Substitutions in a nanobody against HypA

The target was the hydrogenase maturation nickel metallochaperone HypA, from unclassified Candidatus Omnitrophota.

Target sequence: MHETHLIKNILKYLEEEEKVSSRKIRKVYIALSEFGGISREHFLEHYRQESRGSRWNNLDIEFKKRIFGPELEITRIDFNPLN

Starting nanobody: QVQLQESGGGLVQAGGSLRLSCAASGNTSSIYRTGWYRQAPGKERELVASIYSDGDTDYADSVKGRFTISRDNAKNTVYLQMNSLKPEDTAVYYCAAATVPSGFFVIFGARYFDYWGQGTQVTVSS

Structure prediction before any mutation:
């Protein structure tokens, strides 16, 4: 299933971003193309399945739609404040 | 294929203004994001501003309030209006475009760009 591979790749990317930044991710912003094959609802269904039992299951994810663009783009990542 | 041509660079005194232009040709309907990067001698290339096809914009903190990115769809041209210029804005400015290929396409990270212009020099004298 395309969404399962997509979600696994997203989680891998997020873990690498935490390694590079040495910071914990607080929130992720995702743009979905309006006519692409990925809906917010289908994304969240698969995301919850793939992230079950991990701290990623409760990640704050904000979506927006774009008329044109990649089917999915991670546009922004917010990190916890440095302490 | 997409070709990008920058223009509008030059020498200006501190406090002055310049407008850079990035004219796109070729398969321009595939462009979803156009950005301006700059690179000063001995420094890493940095994203200055970008604009999405839906009009959404991003700016580096160092230029917020001074620079404005805009687009003229009829001319397939993106502009960078640079006001209140400082000597530290001196750099080669590059236009870059991100495109959507046919088929399923996803992007992680907001700094992906496929096509680049040749660059235009901006020099701000004190």
């Amino acid at each position: 299933m395309h969404e399962t591979h997509l979600i696994k790749n997203i989680l891998k990317y997020l873990e690498e971003e935490e390694k590079v930044s040495s910071r914990k991710i607080r929130k992720v912003y995702i743009a979905l193309s309006e006519f692409g094959g990925i809906s917010r609802e289908h994304f969240l269904e698969h995301y919850r399945q793939e992230s079950r039992g991990s701290r990623w299951n409760n990640l704050d994810i904000e979506f927006k739609k774009r008329i044109f663009g990649p089917e999915l783009e991670i546009t922004r990542i917010d990190f916890n404040p440095l302490n | 294929q997409v070709q990008l041509q920058e223009s509008g660079g030059g020498l200006v005194q501190a406090g002055g203004s310049l407008r850079l232009s990035c004219a796109a040709s070729g398969n321009t309907s595939s462009i979803y994001r156009t950005g301006w990067y700059r690179q000063a001698p001995g420094k890493e290339r940095e994203l200055v501003a970008s604009i999405y096809s839906d009009g959404d914009t991003d700016y580096a903190d160092s230029v917020k309030g001074r620079f404005t990115i805009s687009r003229d769809n009829a001319k397939n041209t993106v502009y960078l209006q640079m006001n209140s210029l400082k000597p530290e804005d001196t750099a080669v400015y590059y236009c870059a475009a991100a495109t959507v290929p046919s088929g399923f396409f996803v992007i992680f990270g907001a700094r992906y760009f496929d096509y680049w212009g040749q660059g235009t020099q901006v020099t701000v004298s004190s």

All structures and binding effects here were computed, and none were measured.

Step 1 made Tyr32Met and Ala110Ser in the nanobody (numbered sequentially along its chain). Tyr32, in CDR1, lay against the target's Phe68-Gly69-Pro70 loop, and Ala110, in CDR3, touched target Thr75. The pair was predicted to fall far below the reference, the best design so far. No reliable binding pose emerged; flexible methionine may cover that loop less well than a flat ring.

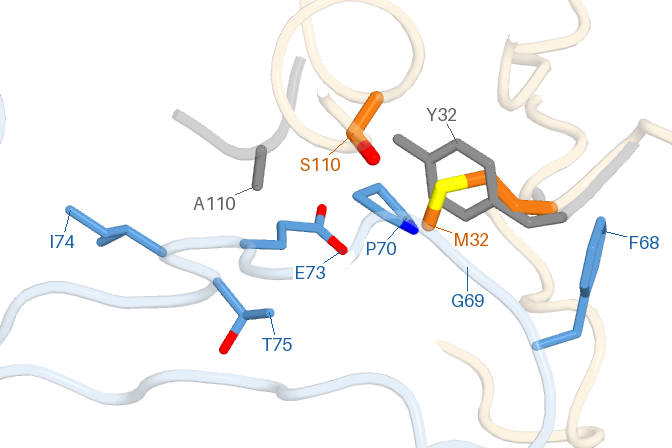
Tyr32Met and Ala110Ser overlaid on the reference pose near target Phe68, Pro70 and Thr75, with old side chains gray, new ones orange and target residues blue. Throughout, dashed lines are the polar contacts of just the one model drawn; the text goes by what most predictions agree on, which may be fewer bonds.

Step 2 combined Tyr32His with Gly109Ala in CDR3, where the glycine backbone hydrogen-bonded to target Tyr13. By prediction, this binder may well hold the target less avidly. Its placement was uncertain, and either the smaller ring or the added methyl could have been responsible.

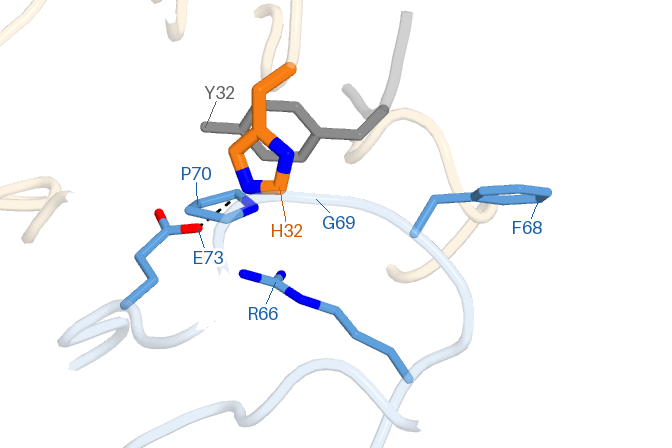
Tyr32His beside target Phe68, Gly69 and Pro70.

Step 3 tried Tyr52Phe and Phe105Pro. Tyr52, in CDR2, touched target Arg66 and hydrogen-bonded to Glu73, while Phe105, in CDR3, met Pro70 and bonded to Glu71 backbone to backbone. The computed call was a large loss, with no dependable pose. Phenylalanine lacks the hydroxyl and proline the backbone NH, so each may have cost a hydrogen bond.

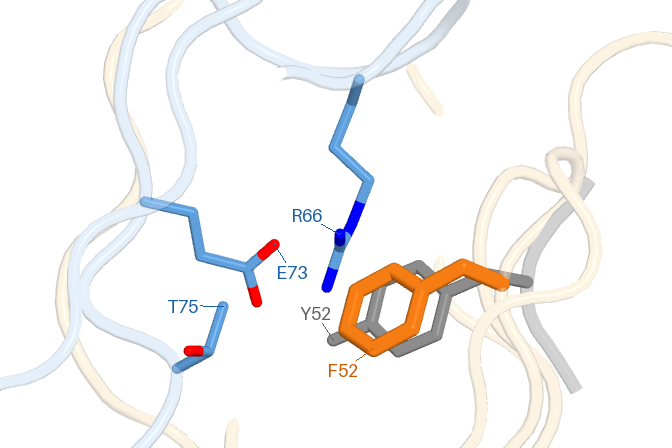
Tyr52Phe near target Arg66 and Glu73.

Step 4 paired Asp54Gly with Phe104Ile. Asp54, in CDR2, formed a salt bridge with target Arg66, and Phe104, in CDR3, rested on Ile38 and Glu71. These rendered the modelled binder much less sticky. The complex was left unresolved, perhaps because glycine cannot supply that salt bridge.

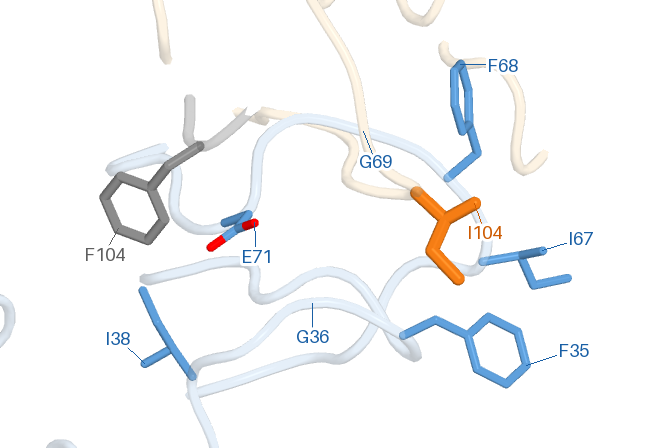
Phe104Ile overlaid on the reference pose near target Ile38 and Glu71.

Step 5 made Tyr52Arg and Ser53Ala in CDR2, replacing the tyrosine on target Arg66 and Glu73 and a serine that grazed Phe68. The variant was predicted to trail the reference badly. It had no convincing pose, possibly because the new arginine would face another positive charge in Arg66.

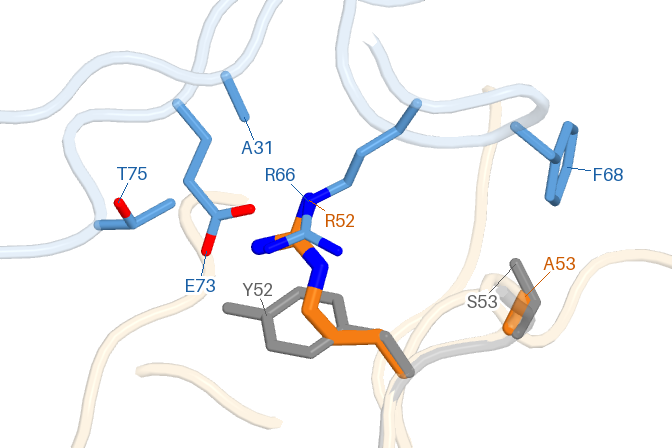
Tyr52Arg and Ser53Ala overlaid on the reference pose near target Arg66, Phe68 and Glu73.

Step 6 introduced Phe104Lys and Phe108His in CDR3. Phe104 touched target Ile38 and Glu71, and Phe108 covered Ile74 and the helix residues Leu6, Asn9, Ile10 and Tyr13. The modelling suggested more avid binding, and both substitutions were carried forward.

Lys104 had no stable contact, while His108 met target Pro70 and Glu73 and bonded to the Ile74 backbone. The binder's Ile107 took over Leu6, Asn9 and Ile10, Phe105 lost its Pro70 and Glu71 contacts, and Val106 left Leu72. CDR3 seemed to have shifted register, so the gain may have belonged to the whole loop's arrangement.

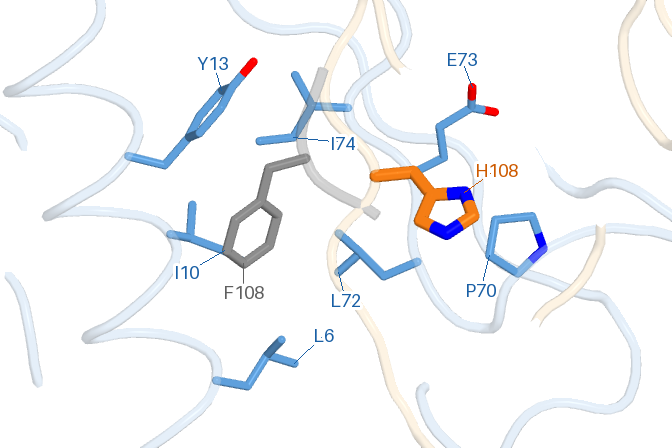
Phe108His among target Leu6, Tyr13, Pro70, Glu73 and Ile74.

Step 7 combined Tyr32His and Asp54Gly. Tyr32 now reached target Glu73 as well as the Phe68 loop, and Asp54 still paired with Arg66. The predicted verdict was a heavy loss. No trustworthy pose formed, plausibly because two anchors were disturbed together.

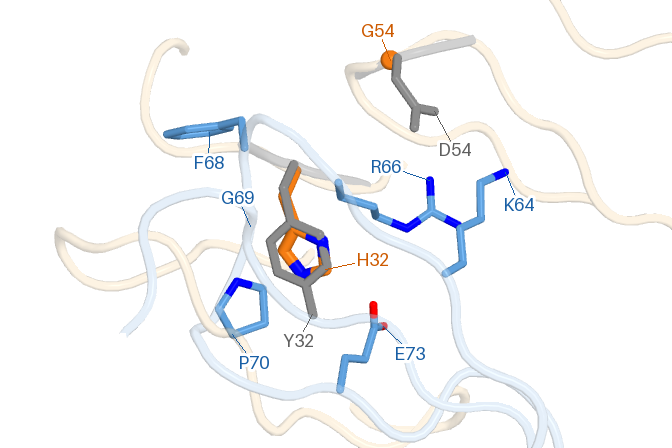
Tyr32His and Asp54Gly overlaid on the reference pose near target Arg66 and Phe68.

Step 8 applied Tyr32Val and Tyr52Trp to the tyrosines on the target's Phe68 loop and on Arg66 and Glu73, respectively. They left the binder far less sticky in the model, and its position was unclear. Valine may have been too short, or tryptophan unable to reproduce the bond to Glu73.

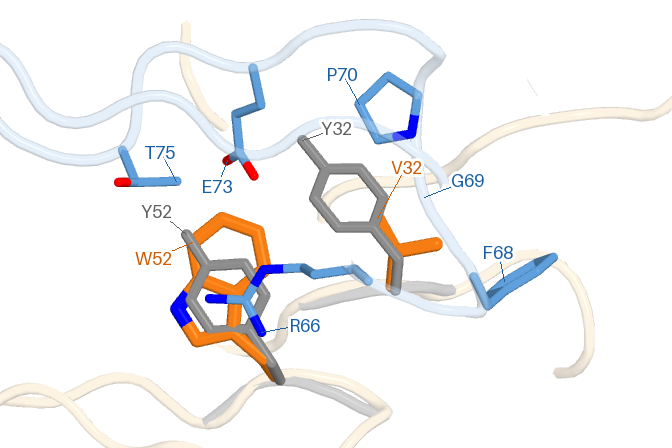
Tyr32Val and Tyr52Trp overlaid on the reference pose near target Arg66, Phe68 and Glu73.

Step 9 made Ser29Ile and Tyr32Ser in CDR1, where Ser29 brushed target Phe68 and Tyr32 covered that residue's loop. The computed standing was far below the reference. With no credible pose, I could only infer that isoleucine did not make up for the missing ring.

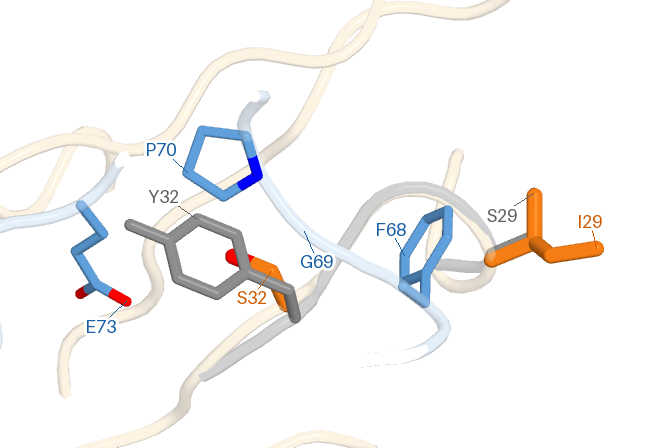
Ser29Ile and Tyr32Ser overlaid on the reference pose near target Phe68 and Pro70.

Step 10 tried Pro101Thr and Ile107Leu in CDR3. Pro101 had no lasting target contact, and Ile107 touched target Leu6, Asn9, Ile10 and Ile74. Tighter binding was predicted, and this became the reference.

Thr101 also stayed clear of the target. Leu107 traded Leu6 for Tyr13, adding a backbone hydrogen bond to it. The binder's Lys104 and Val106 gained backbone bonds to Glu71 and Leu72, and Val106 reached Pro70, though Tyr32 and Tyr52 lost packing against Glu73 and His108 left Pro70. Leucine's shape, the removal of proline's constraint, or both may have improved pairing with the target strand.

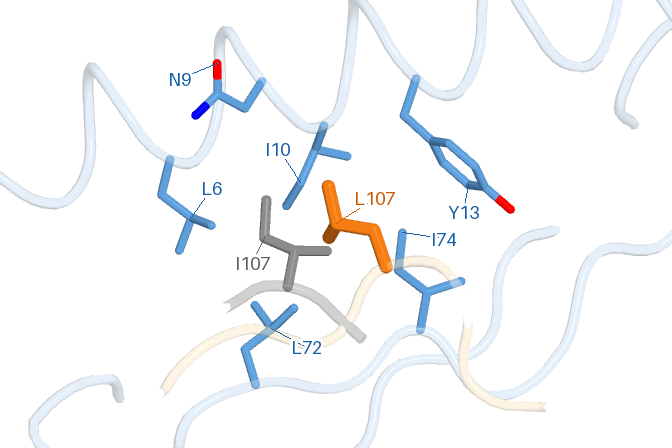
Ile107Leu near target Asn9, Ile10, Tyr13 and Ile74.

Step 11 made Asp54Ser and Asp56Pro in CDR2. Both aspartates formed salt bridges with target Arg66, and Asp56 also with Lys64. The computed result was a steep loss, without a settled pose. Stripping both negative charges opposite this basic patch was a likely cause.

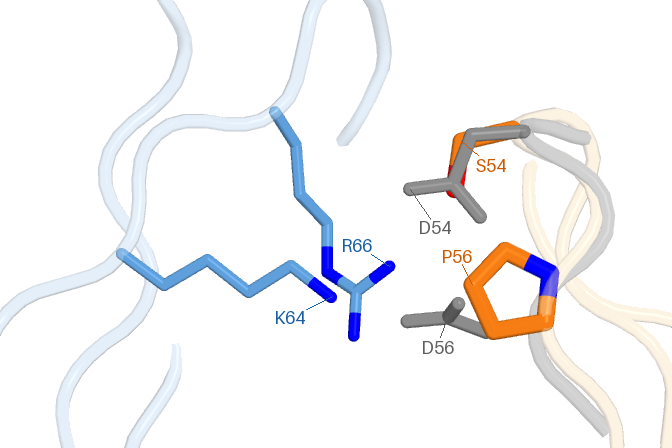
Asp54Ser and Asp56Pro overlaid on the reference pose near target Lys64 and Arg66.

Step 12 paired Tyr32Arg with His108Val. Tyr32 sat on the target's Phe68 loop, while His108 by now only skimmed Tyr13. The predicted binder became much less sticky. It could not be placed reliably, and a charged chain may have suited that nonpolar loop poorly.

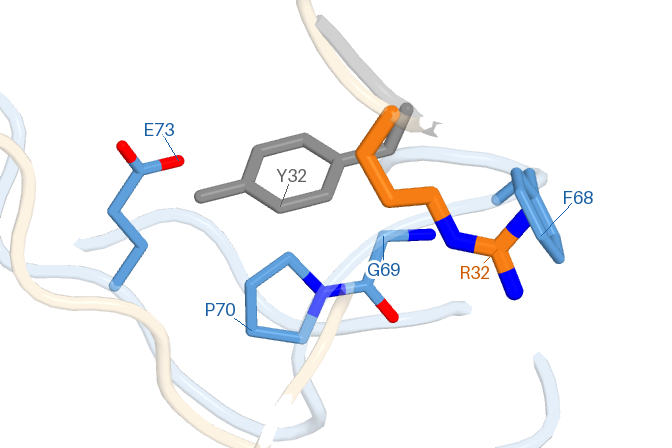
Tyr32Arg overlaid on the reference pose near target Phe68, Gly69 and Pro70.

Step 13 tried Phe105Leu and Val106Ile. Phe105 touched target Leu6, Ile38 and Glu71, while Val106 met Pro70 and Glu73 and bonded to the Leu72 and Ile74 backbone. The pair was predicted to underperform the reference. Ile106 kept valine's contacts and Leu105 lay against Leu6, Ile10 and Leu72, but Lys104 lost its backbone bond to Glu71, which might explain the drop.

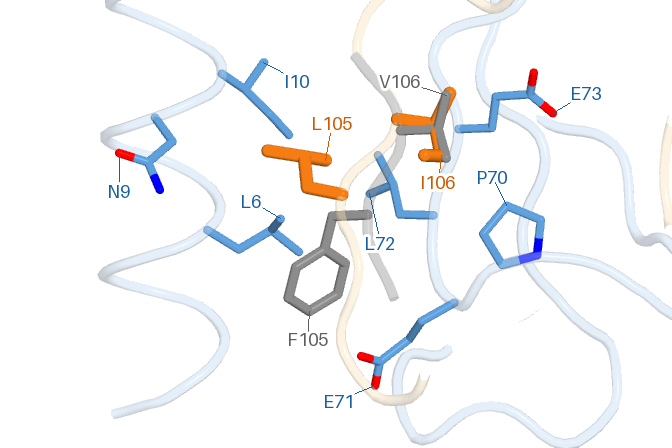
Phe105Leu and Val106Ile near target Leu6, Ile10, Pro70 and Leu72.

Step 14 combined Ser53Tyr with Phe105Ile. Ser53 scarcely reached target Phe68, and Phe105 lay on Leu6, Ile38 and Glu71. With these, the binder was expected to bind far more avidly, and both were kept.

Tyr53 settled against target Ile67 and Phe68, and Ile105 against Leu6 and Leu72. The binder's Tyr52 regained packing with Glu73, and Lys104 reached Pro70. The new ring probably buried more nonpolar surface, and β-branched isoleucine suits an extended backbone, but their contributions could not be separated.

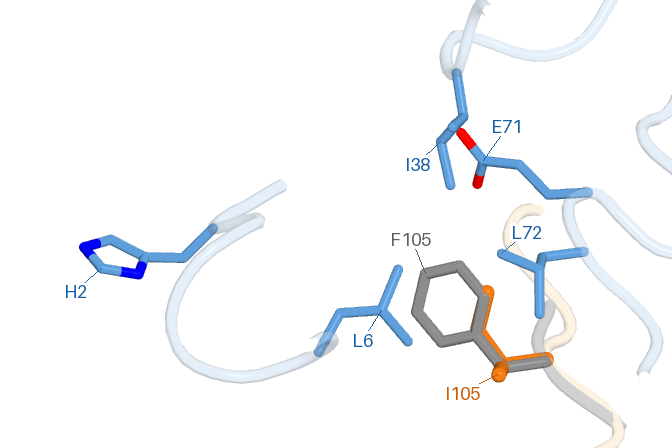
Phe105Ile near target Leu6, Ile38 and Leu72.

Step 15 made Asp56Ser and Val106Ile. Asp56 bridged target Lys64 and Arg66, and Val106 ran along Pro70 and Leu72 through Ile74. The modelled call was a large loss. Ile106 again preserved its contacts, but Ser56 offered only a hydrogen bond to Arg66, and Tyr52 lost packing against Glu73. The missing charge was the likelier culprit, though it was not tested alone.

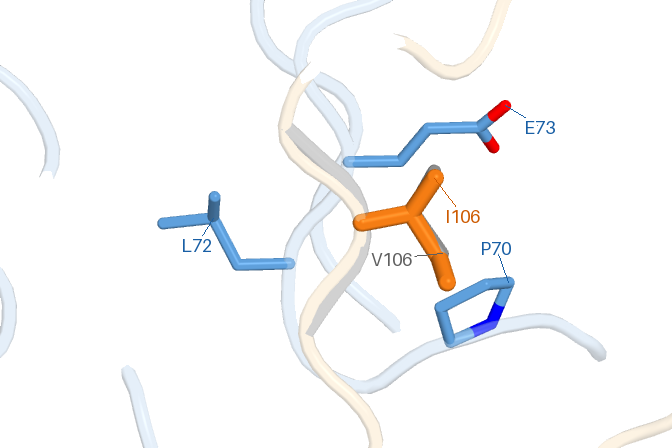
Val106Ile beside target Pro70, Leu72 and Glu73.

Step 16 tried Lys104Arg and Leu107Ile. Lys104 touched target Pro70 and bonded to the Glu71 backbone, while Leu107 touched Tyr13 and Ile74 and hydrogen-bonded to Tyr13. These made the binder far less sticky by prediction. Arg104 kept the backbone bond and added a Glu71 salt bridge but left Pro70. Ile107 touched Asn9 and Tyr13, without the hydrogen bond or Ile74. The salt bridge apparently could not offset those losses.

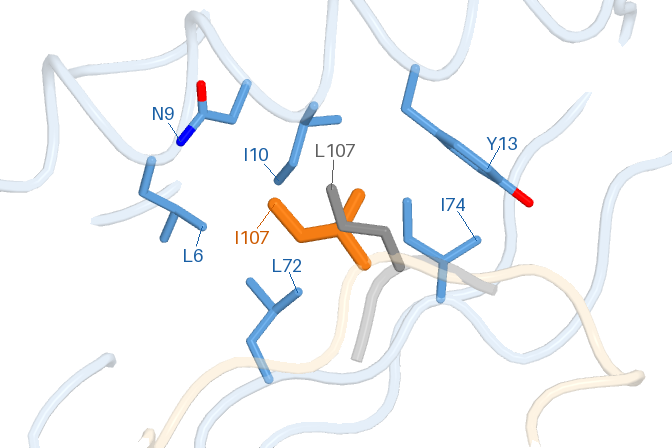
Leu107Ile near target Asn9, Tyr13 and Ile74.

The best design overall came from step 14 and carried Ser53Tyr, Pro101Thr, Phe104Lys, Phe105Ile, Ile107Leu and Phe108His. It was predicted to bind far better than the start, with a confidently modelled interface.

Final sequence: QVQLQESGGGLVQAGGSLRLSCAASGNTSSIYRTGWYRQAPGKERELVASIYYDGDTDYADSVKGRFTISRDNAKNTVYLQMNSLKPEDTAVYYCAAATVTSGKIVLHGARYFDYWGQGTQVTVSS

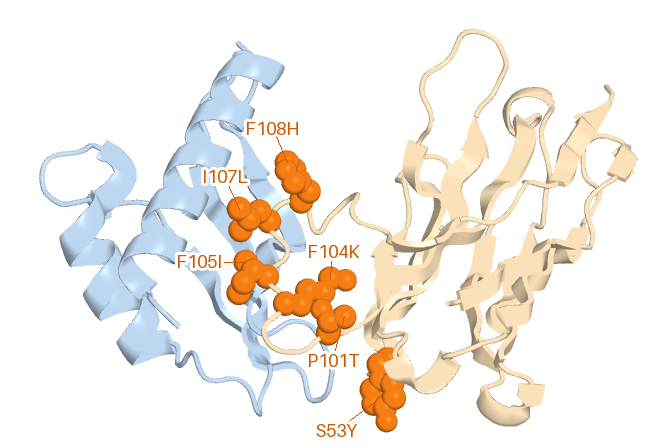
The whole final complex, with the target pale blue, the binder pale orange and side chains that differ from the start as orange spheres.

The predictions favored covering the target's Ile67 to Pro70 loop with rings at binder positions 32 and 53, alongside Val100. They also favored Tyr52 bonding to target Glu73, and aspartates at 54 and 56 facing the basic Lys64 and Arg66 patch. In CDR3, the preferred design paired the backbones of Lys104, Val106 and Gly109 with target Glu71, Leu72 and Ile74. Aliphatic Ile105 and Leu107 met the nonpolar surface of Leu6, Tyr13, Leu72 and Ile74, and Arg111 formed a salt bridge with target Glu17.

The changes to avoid, on these predictions, were replacing Tyr32 or Tyr52, neutralizing either aspartate, and disturbing CDR3's backbone bonds. Every variant that replaced one of those four residues fared worse, although substitutions always came in pairs, so each single-position preference remained an inference.